Mutating a minibinder against an AsnC family transcriptional regulator

The target was an AsnC family transcriptional regulator, or possibly one domain of it: MIDDTDRRLIELLMRDGRRPFTELAGELEVSEATVRGRVSRLQESGILKIVALCNPLTLGHQSIRLMIGVRDHSPRAVAKSLAEMAMVNHVALATGARDIWVEATCRDLDQLVTLLDDVRRLPGVTDIDEFVLLELYKDYSWVGLREKSGQAAGQSFGS

The starting design was a 93-residue minibinder: SRRRRNRRKIRRAQRVFLRLFERAKEYGYPDEAINLLRQLVELMRKYAPKDDPVLKYAEEALKAMEEAKKNGDDALNALMEEFLERMKEFLKQ

Backbone model:
């Protein structure tokens, strides 16, 4: 899957995605070429993605979460349709009270109503529970990988 | 027709707005509640007739809430409660 060097590299980049490869190489005690090759492979395989995050609430946008119930149709097919919508940032099949979890960002109420109408029109959608975020207390931060202590300490990425 | 589509969009927006406004007020986020009302007013100005009585009421409510907030007026919560109840009545009709 990924080796220990890959795990350490991912952990360092999760703290600062802009760290120069020369600094990463020095800390990991490998060549810069090795870092470059590993980062490239991790990105091409989809394991690693380096992006800028912007808090949509500070831009005056609405940050939305939807829990969607599906009946008489494939939840997987509905999820694929949801993933094609421009305002949708994240779609996952889930267990729980509903079938699909969606994250979206809307510029304003007009876009939100359009999104909800579009979701409601998808065949099989029976329920939409919408959450409009009021305040973010913590954003994307995966602590498990950053606190890796090796296999003896128990937890690792992906298990 | 366009007029029929606009009316349906306004009705949907009012129902979505009402749920979100009520929750923002209930959870103690008056700034977000006022912002939601401002967005509803902007949407209705775009799609509703200029003389729509609900639009006029929403505009007056927004002005009152913004003034109450600016002045630190304790009446803000009562204004929001009255507006919420009046909008619920409009939507029943």

All structures and binding outcomes here were predicted by computer, and none came from an experiment.

The first variant changed binder Lys9 to His and Glu32 to Arg. Lys9, on helix 1, had formed a salt bridge with target Asp110 and a hydrogen bond with Thr114, while Glu32, on helix 2, had only grazed target Leu134. The modelled interface improved, and this became the working design. His9 hydrogen-bonded to target Asp110 and rested against Val113, and Arg32 hydrogen-bonded to target Gln62 and the backbone of Leu133. Binder Asn35 and Gln39 also gained bonds to the backbone of target Gly60. Better anchoring of helix 2 may have helped, though either mutation could have been responsible.

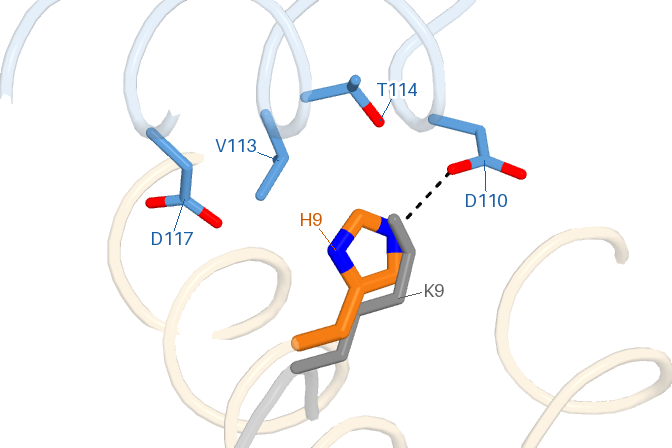
Binder Lys9 to His beside target Asp110, Val113, Thr114 and Asp117, with the old side chain gray, the new one orange and target residues blue. Here and below, any dashes link polar atoms that lie close in one sampled model; some don't hold up in repeat predictions, and the text doesn't count them.

Next came Gln39 to His and Lys69 to Leu. Binder Gln39, on helix 2, had hydrogen-bonded to target Gln62 and the backbones of Gly60 and Leu109, and leaned on Asp108. Lys69, on helix 3, had no lasting target contact. The pair was predicted to be neutral and was not kept. His39 retained the bonds to Gly60 and Gln62 and lay against Leu109, probably preserving enough of glutamine's role. Leu69 stayed out of the interface.

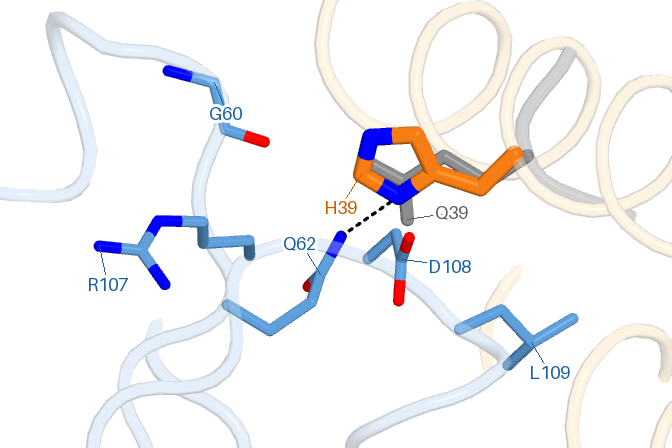
Binder Gln39 to His among target Gly60, Gln62, Asp108 and Leu109.

Leu40 to Asp and Tyr47 to Gln both fell on binder helix 2. Leu40 had sat against target Leu109, and Tyr47 had both touched and hydrogen-bonded to target Asp110. This variant was inferior by the score and was dropped. Gln47 hardly reached Asp110, and binder Lys46 lost its salt bridge to that residue. Asp40 still met Leu109, but a charge beside a hydrocarbon side chain is poorly solvated, which may have added to the cost.

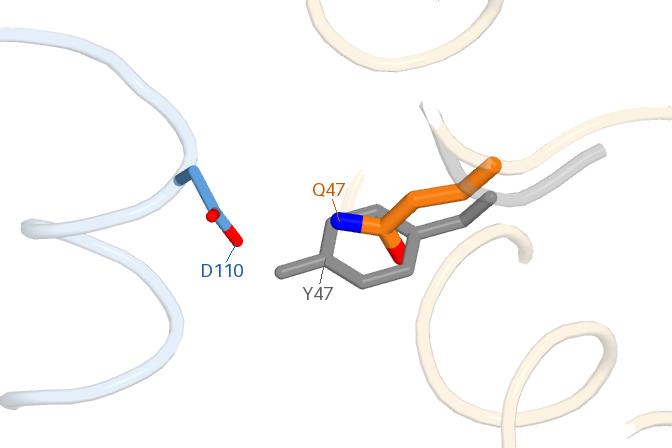
Binder Tyr47 to Gln beside target Asp110.

Another variant combined Ala24 to Met, on helix 1, with Leu40 to Phe. The small Ala24 had just brushed target Leu134, and Leu40 had contacted target Leu109. By the model, the result was more likely to bind, and it became the working design. Met24 and Phe40 packed against those same leucines, while binder Phe17 gained contact with Leu109 and Arg32 with Leu134. The larger nonpolar side chains plausibly filled the space around the two leucines better.

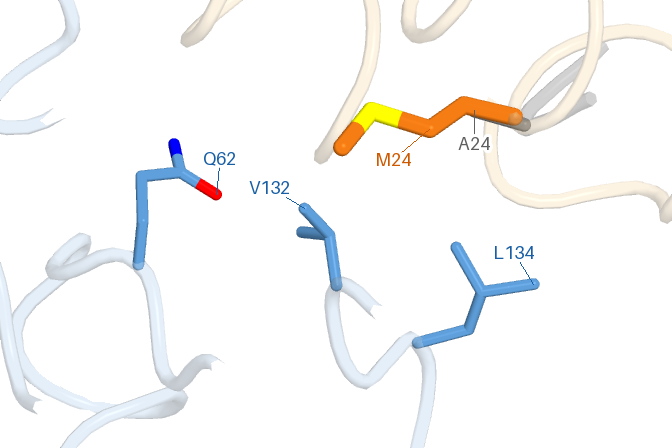
Binder Ala24 to Met near target Gln62, Val132 and Leu134.

Arg32 to Lys was then paired with Tyr47 to Arg. Binder Arg32 had been hydrogen-bonding to target Gln62 and the backbones of Leu133 and Leu134, and Tyr47 to target Asp110. The modelled interface held about level, so the working design stood. Lys32 kept only the packing and backbone bond at Leu134, while Arg47 formed a salt bridge with Asp110. That new charge pair may have offset the lost hydrogen bonds.

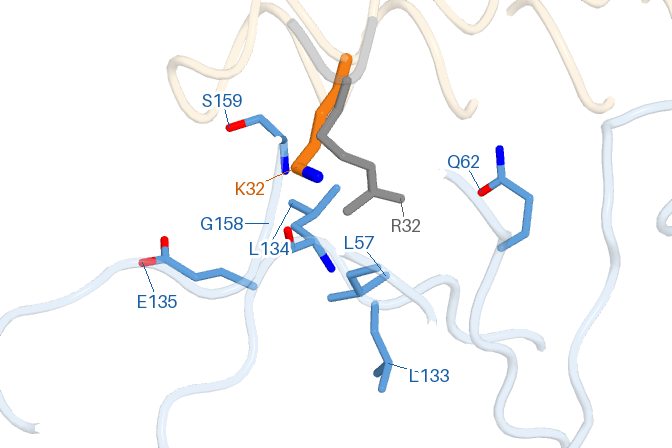
Binder Arg32 to Lys with target Leu57, Gln62, Leu133, Leu134 and Glu135.

The next mutations were Arg19 to Asp on helix 1 and Asn35 to Leu on helix 2. Arg19 had made a salt bridge with target Glu130, and Asn35 a hydrogen bond to the backbone of target Gly60. Together they were predicted to be beneficial, and both entered the working design. Asp19 had no stable partner on the target, while Leu35 settled against Gly60. Glycine leaves its backbone accessible, so covering it with leucine may have been worth more than the polar contacts given up.

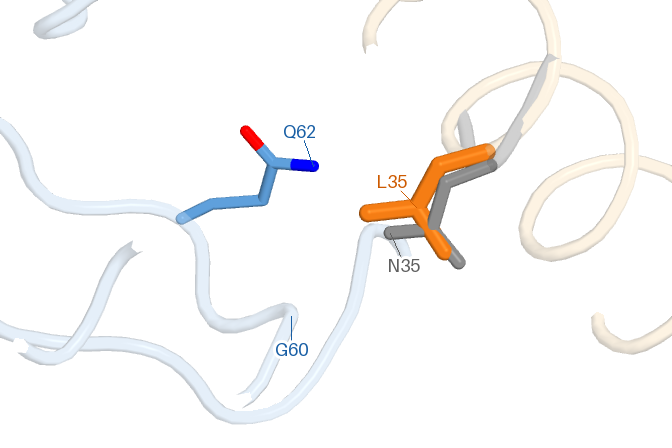
Binder Asn35 to Leu beside target Gly60 and Gln62.

Leu36 to Phe and Phe40 to Tyr altered two helix 2 residues that had both pressed against target Leu109. The modelled interface deteriorated, and neither was kept. Phe36 lay against target Gln62 instead, while Tyr40 remained on Leu109. The likely costs were poorer coverage of that leucine and a polar hydroxyl in greasy surroundings.

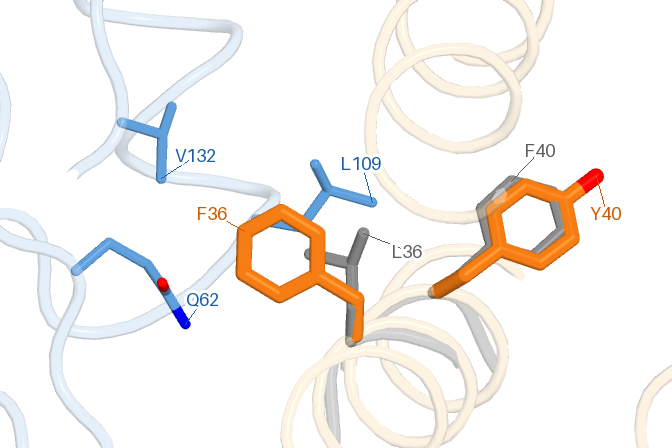
Binder Leu36 to Phe and Phe40 to Tyr near target Gln62, Leu109 and Val132.

Arg12 to Glu came with Gln39 to Trp. Binder Arg12, on helix 1, had lain along target Val113 and formed a salt bridge with Asp117, close to the like charge of target Arg120. Gln39 had held its bonds to target Gly60, Gln62 and Leu109. The model rated this variant less likely to bind, and it was set aside. Glu12 paired with Arg120 but sat near Asp117, trading one repulsion for another. Trp39 spread across the target's loops without hydrogen bonds, and binder Leu35 lost contact with Gly60. Either mutation could explain the decline.

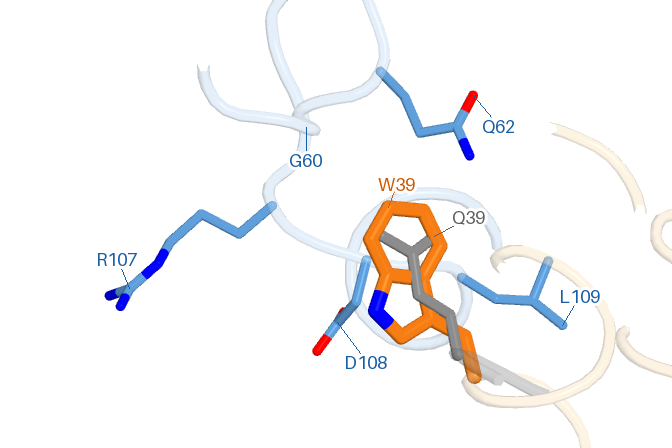
Binder Gln39 to Trp among target Gly60, Gln62, Arg107, Asp108 and Leu109.

On binder helix 1, Leu20 to Gly and Met24 to Arg replaced residues that had covered target Val132 and Leu134, respectively. The pair was predicted to be deleterious and was discarded. Arg24 still touched Leu134 and added a hydrogen bond to target Gln62, but Gly20 made no lasting contact, and binder Phe17 and Tyr29 slipped off target Leu109 and Leu134. Lost hydrophobic packing was a likely cause, perhaps compounded by glycine's tendency to loosen helices.

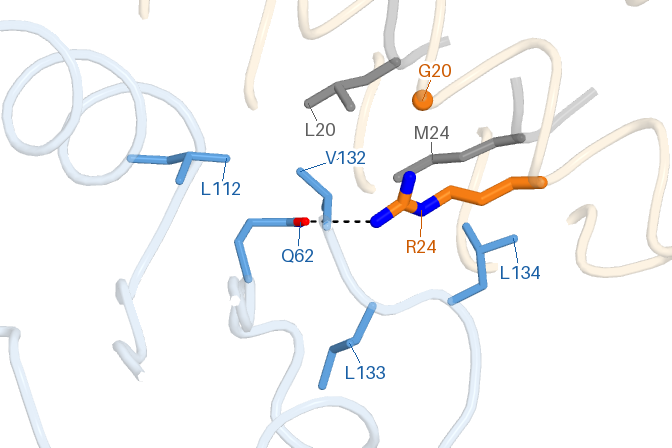
Binder Leu20 to Gly and Met24 to Arg near target Gln62, Val132 and Leu134.

Gln39 to Trp appeared again, now with His9 to Phe. Binder His9 had bonded to target Asp110 and touched Val113, and Gln39 had linked target Gly60, Gln62 and Leu109. By the score the variant was inferior, leaving the working design unchanged. Phe9 rested on Asp110 and Val113, and Trp39 made broad contact around target Gln62 and Asp108, but neither formed a hydrogen bond. Extra bulk apparently could not replace polar bonding at one or both sites.

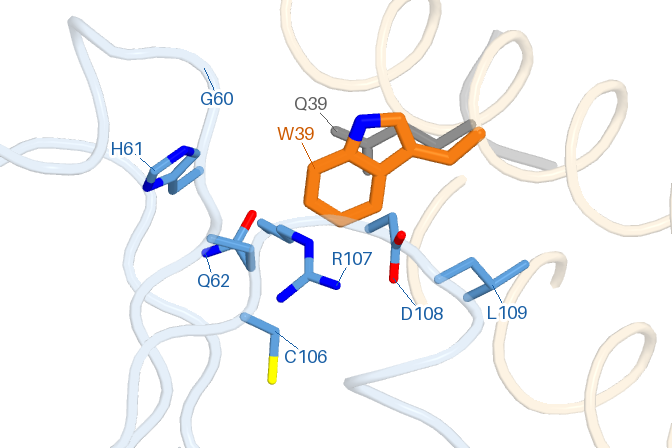
Binder Gln39 to Trp with target His61, Gln62, Arg107, Asp108 and Leu109.

Arg12 to Lys was tried alongside Arg32 to Val. Binder Arg12 had contacted target Val113 and Asp117, while Arg32 by now bonded to target Gln62 and the backbone of His61. The modelled interface deteriorated sharply, and the variant was rejected. Lys12 kept the salt bridge to Asp117 but lost arginine's packing, and Val32 only skimmed target Leu57 and Phe157. Valine's short side chain cannot donate a hydrogen bond, so both helices may have lost some grip.

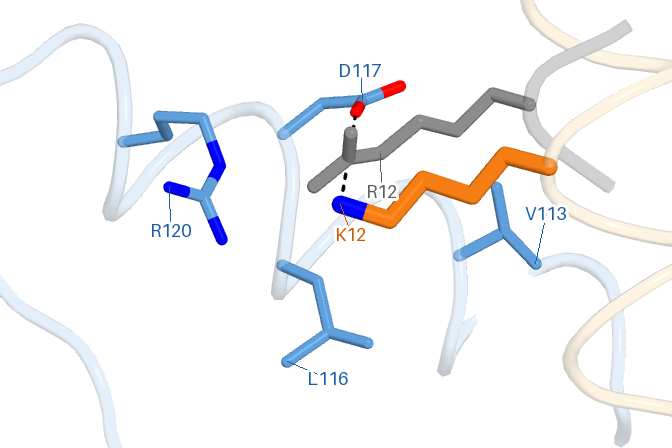
Binder Arg12 to Lys beside target Val113, Leu116, Asp117 and Arg120.

The following variant made the mutations Tyr29 to Trp and Leu35 to Asn. Tyr29, in a binder loop, had lain against target Leu134 and Glu135 and hydrogen-bonded to the latter, and Leu35 had covered target Gly60. This design was less likely to bind, by the model, and was not adopted. Trp29 kept the packing without the hydrogen bond, and Asn35 scarcely reached Gly60. That fitted a useful role for Leu35, although the missing tyrosine hydroxyl could also have mattered.

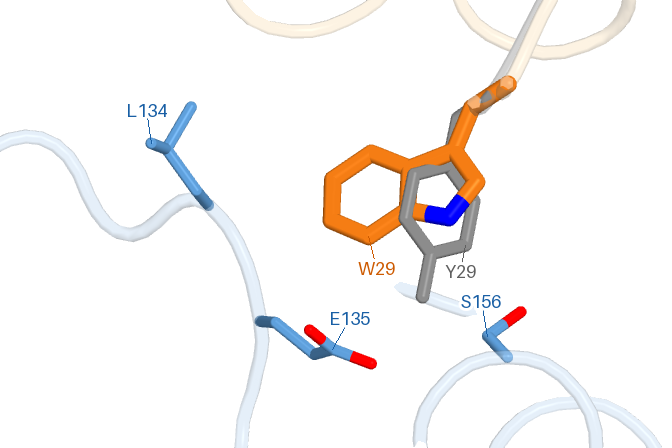
Binder Tyr29 to Trp near target Leu134, Glu135 and Ser156, with the old binder laid onto the new pose.

Lys56 to Leu and Leu79 to Ala changed binder helices 3 and 4, at positions with no steady contact with the target. The variant was about equal by the score and was not carried forward. Neither new residue engaged the target, presumably the reason so little changed.

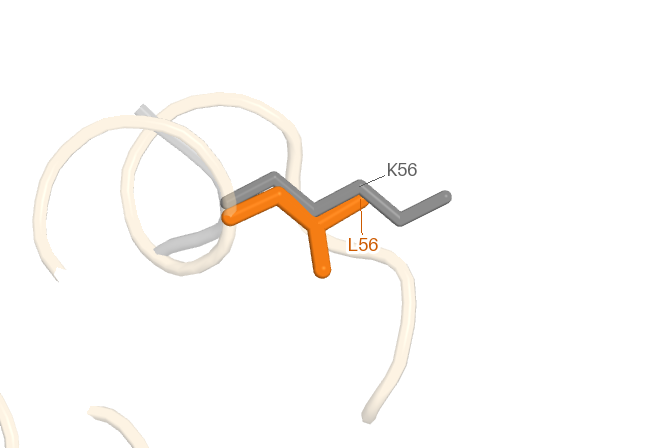
Binder Lys56 to Leu, with no target residue near enough to be drawn.

Ala13 to Lys, on helix 1, was combined with Phe40 to Lys. Ala13 had lightly touched target Leu109 and Val113, and Phe40 had packed against Leu109. The mutations were predicted to be strongly deleterious and were dropped. The binder could not be placed with confidence, so its new contacts were unknown. Two long, charged side chains facing a hydrophobic patch offered a plausible explanation.

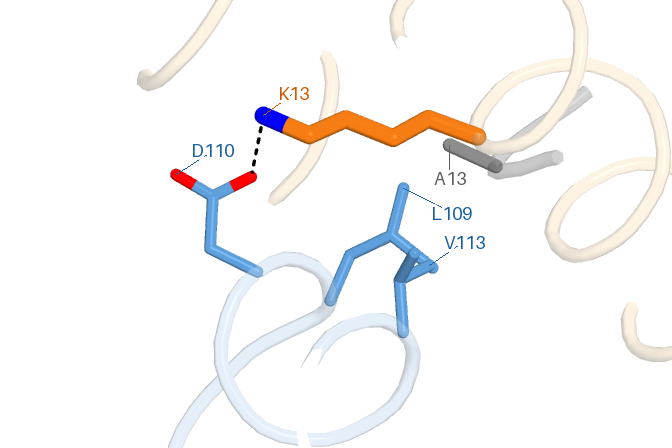
Binder Ala13 to Lys with target Leu109, Asp110 and Val113.

His9 to Lys and Arg12 to Thr changed two binder residues that had shared target Val113 and bonded to target Asp110 and Asp117, respectively. The variant proved inferior by the score and was not kept. Lys9 regained its original bonds to target Asp110 and Thr114, while Thr12 replaced the salt bridge to Asp117 with a hydrogen bond. Binder Val16 and Phe17 also lost contact with target Val113 and Leu109. These losses along helix 1 may have outweighed what lysine restored.

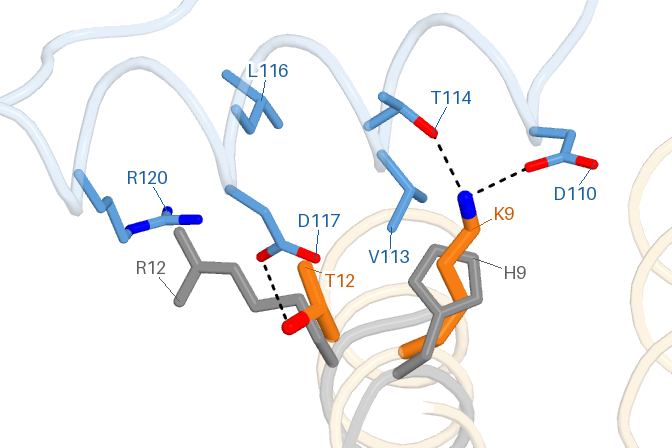
Binder His9 to Lys and Arg12 to Thr near target Asp110, Val113, Thr114 and Asp117.

The best design overall carried Lys9 to His, Arg19 to Asp, Ala24 to Met, Glu32 to Arg, Asn35 to Leu and Leu40 to Phe. It was far superior to the start by the score, and its interface was predicted with confidence.

Its sequence was: SRRRRNRRHIRRAQRVFLDLFERMKEYGYPDRAILLLRQFVELMRKYAPKDDPVLKYAEEALKAMEEAKKNGDDALNALMEEFLERMKEFLKQ

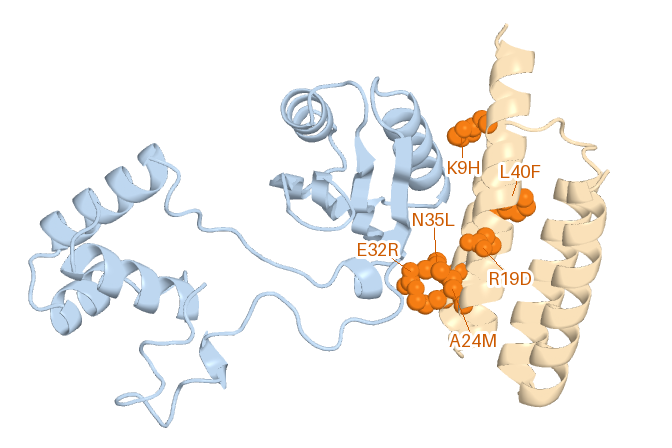
The final complex, with the target pale blue, the binder pale orange and the side chains that differ from the start shown as orange spheres.

Because mutations came in pairs, preferences at single positions remain inferences. The predictions favored a hydrophobic center, with binder Phe17, Leu36, Phe40 and Leu43 around target Leu109, Val16 on target Val113, and Leu20 on target Val132. Binder Met24, Tyr27 and Tyr29 covered target Leu134, and Leu35 covered target Gly60.

Around that center, they favored side chains able to make polar bonds. Binder His9, Lys46 and Tyr47 met target Asp110, Arg12 met target Asp117, and Tyr29 met target Glu135. Near target Gln62, they favored a long, positive hydrogen bond donor at binder position 32 and glutamine at 39. Lys32, His39 and Arg47 appeared tolerable in the binder.

The binder changes to avoid, by these predictions, were charged or polar groups at 40, lysine at 13, glycine at 20, valine at 32, phenylalanine at 9 or 36, tryptophan at 29 or 39, and glutamate, lysine or threonine in place of Arg12.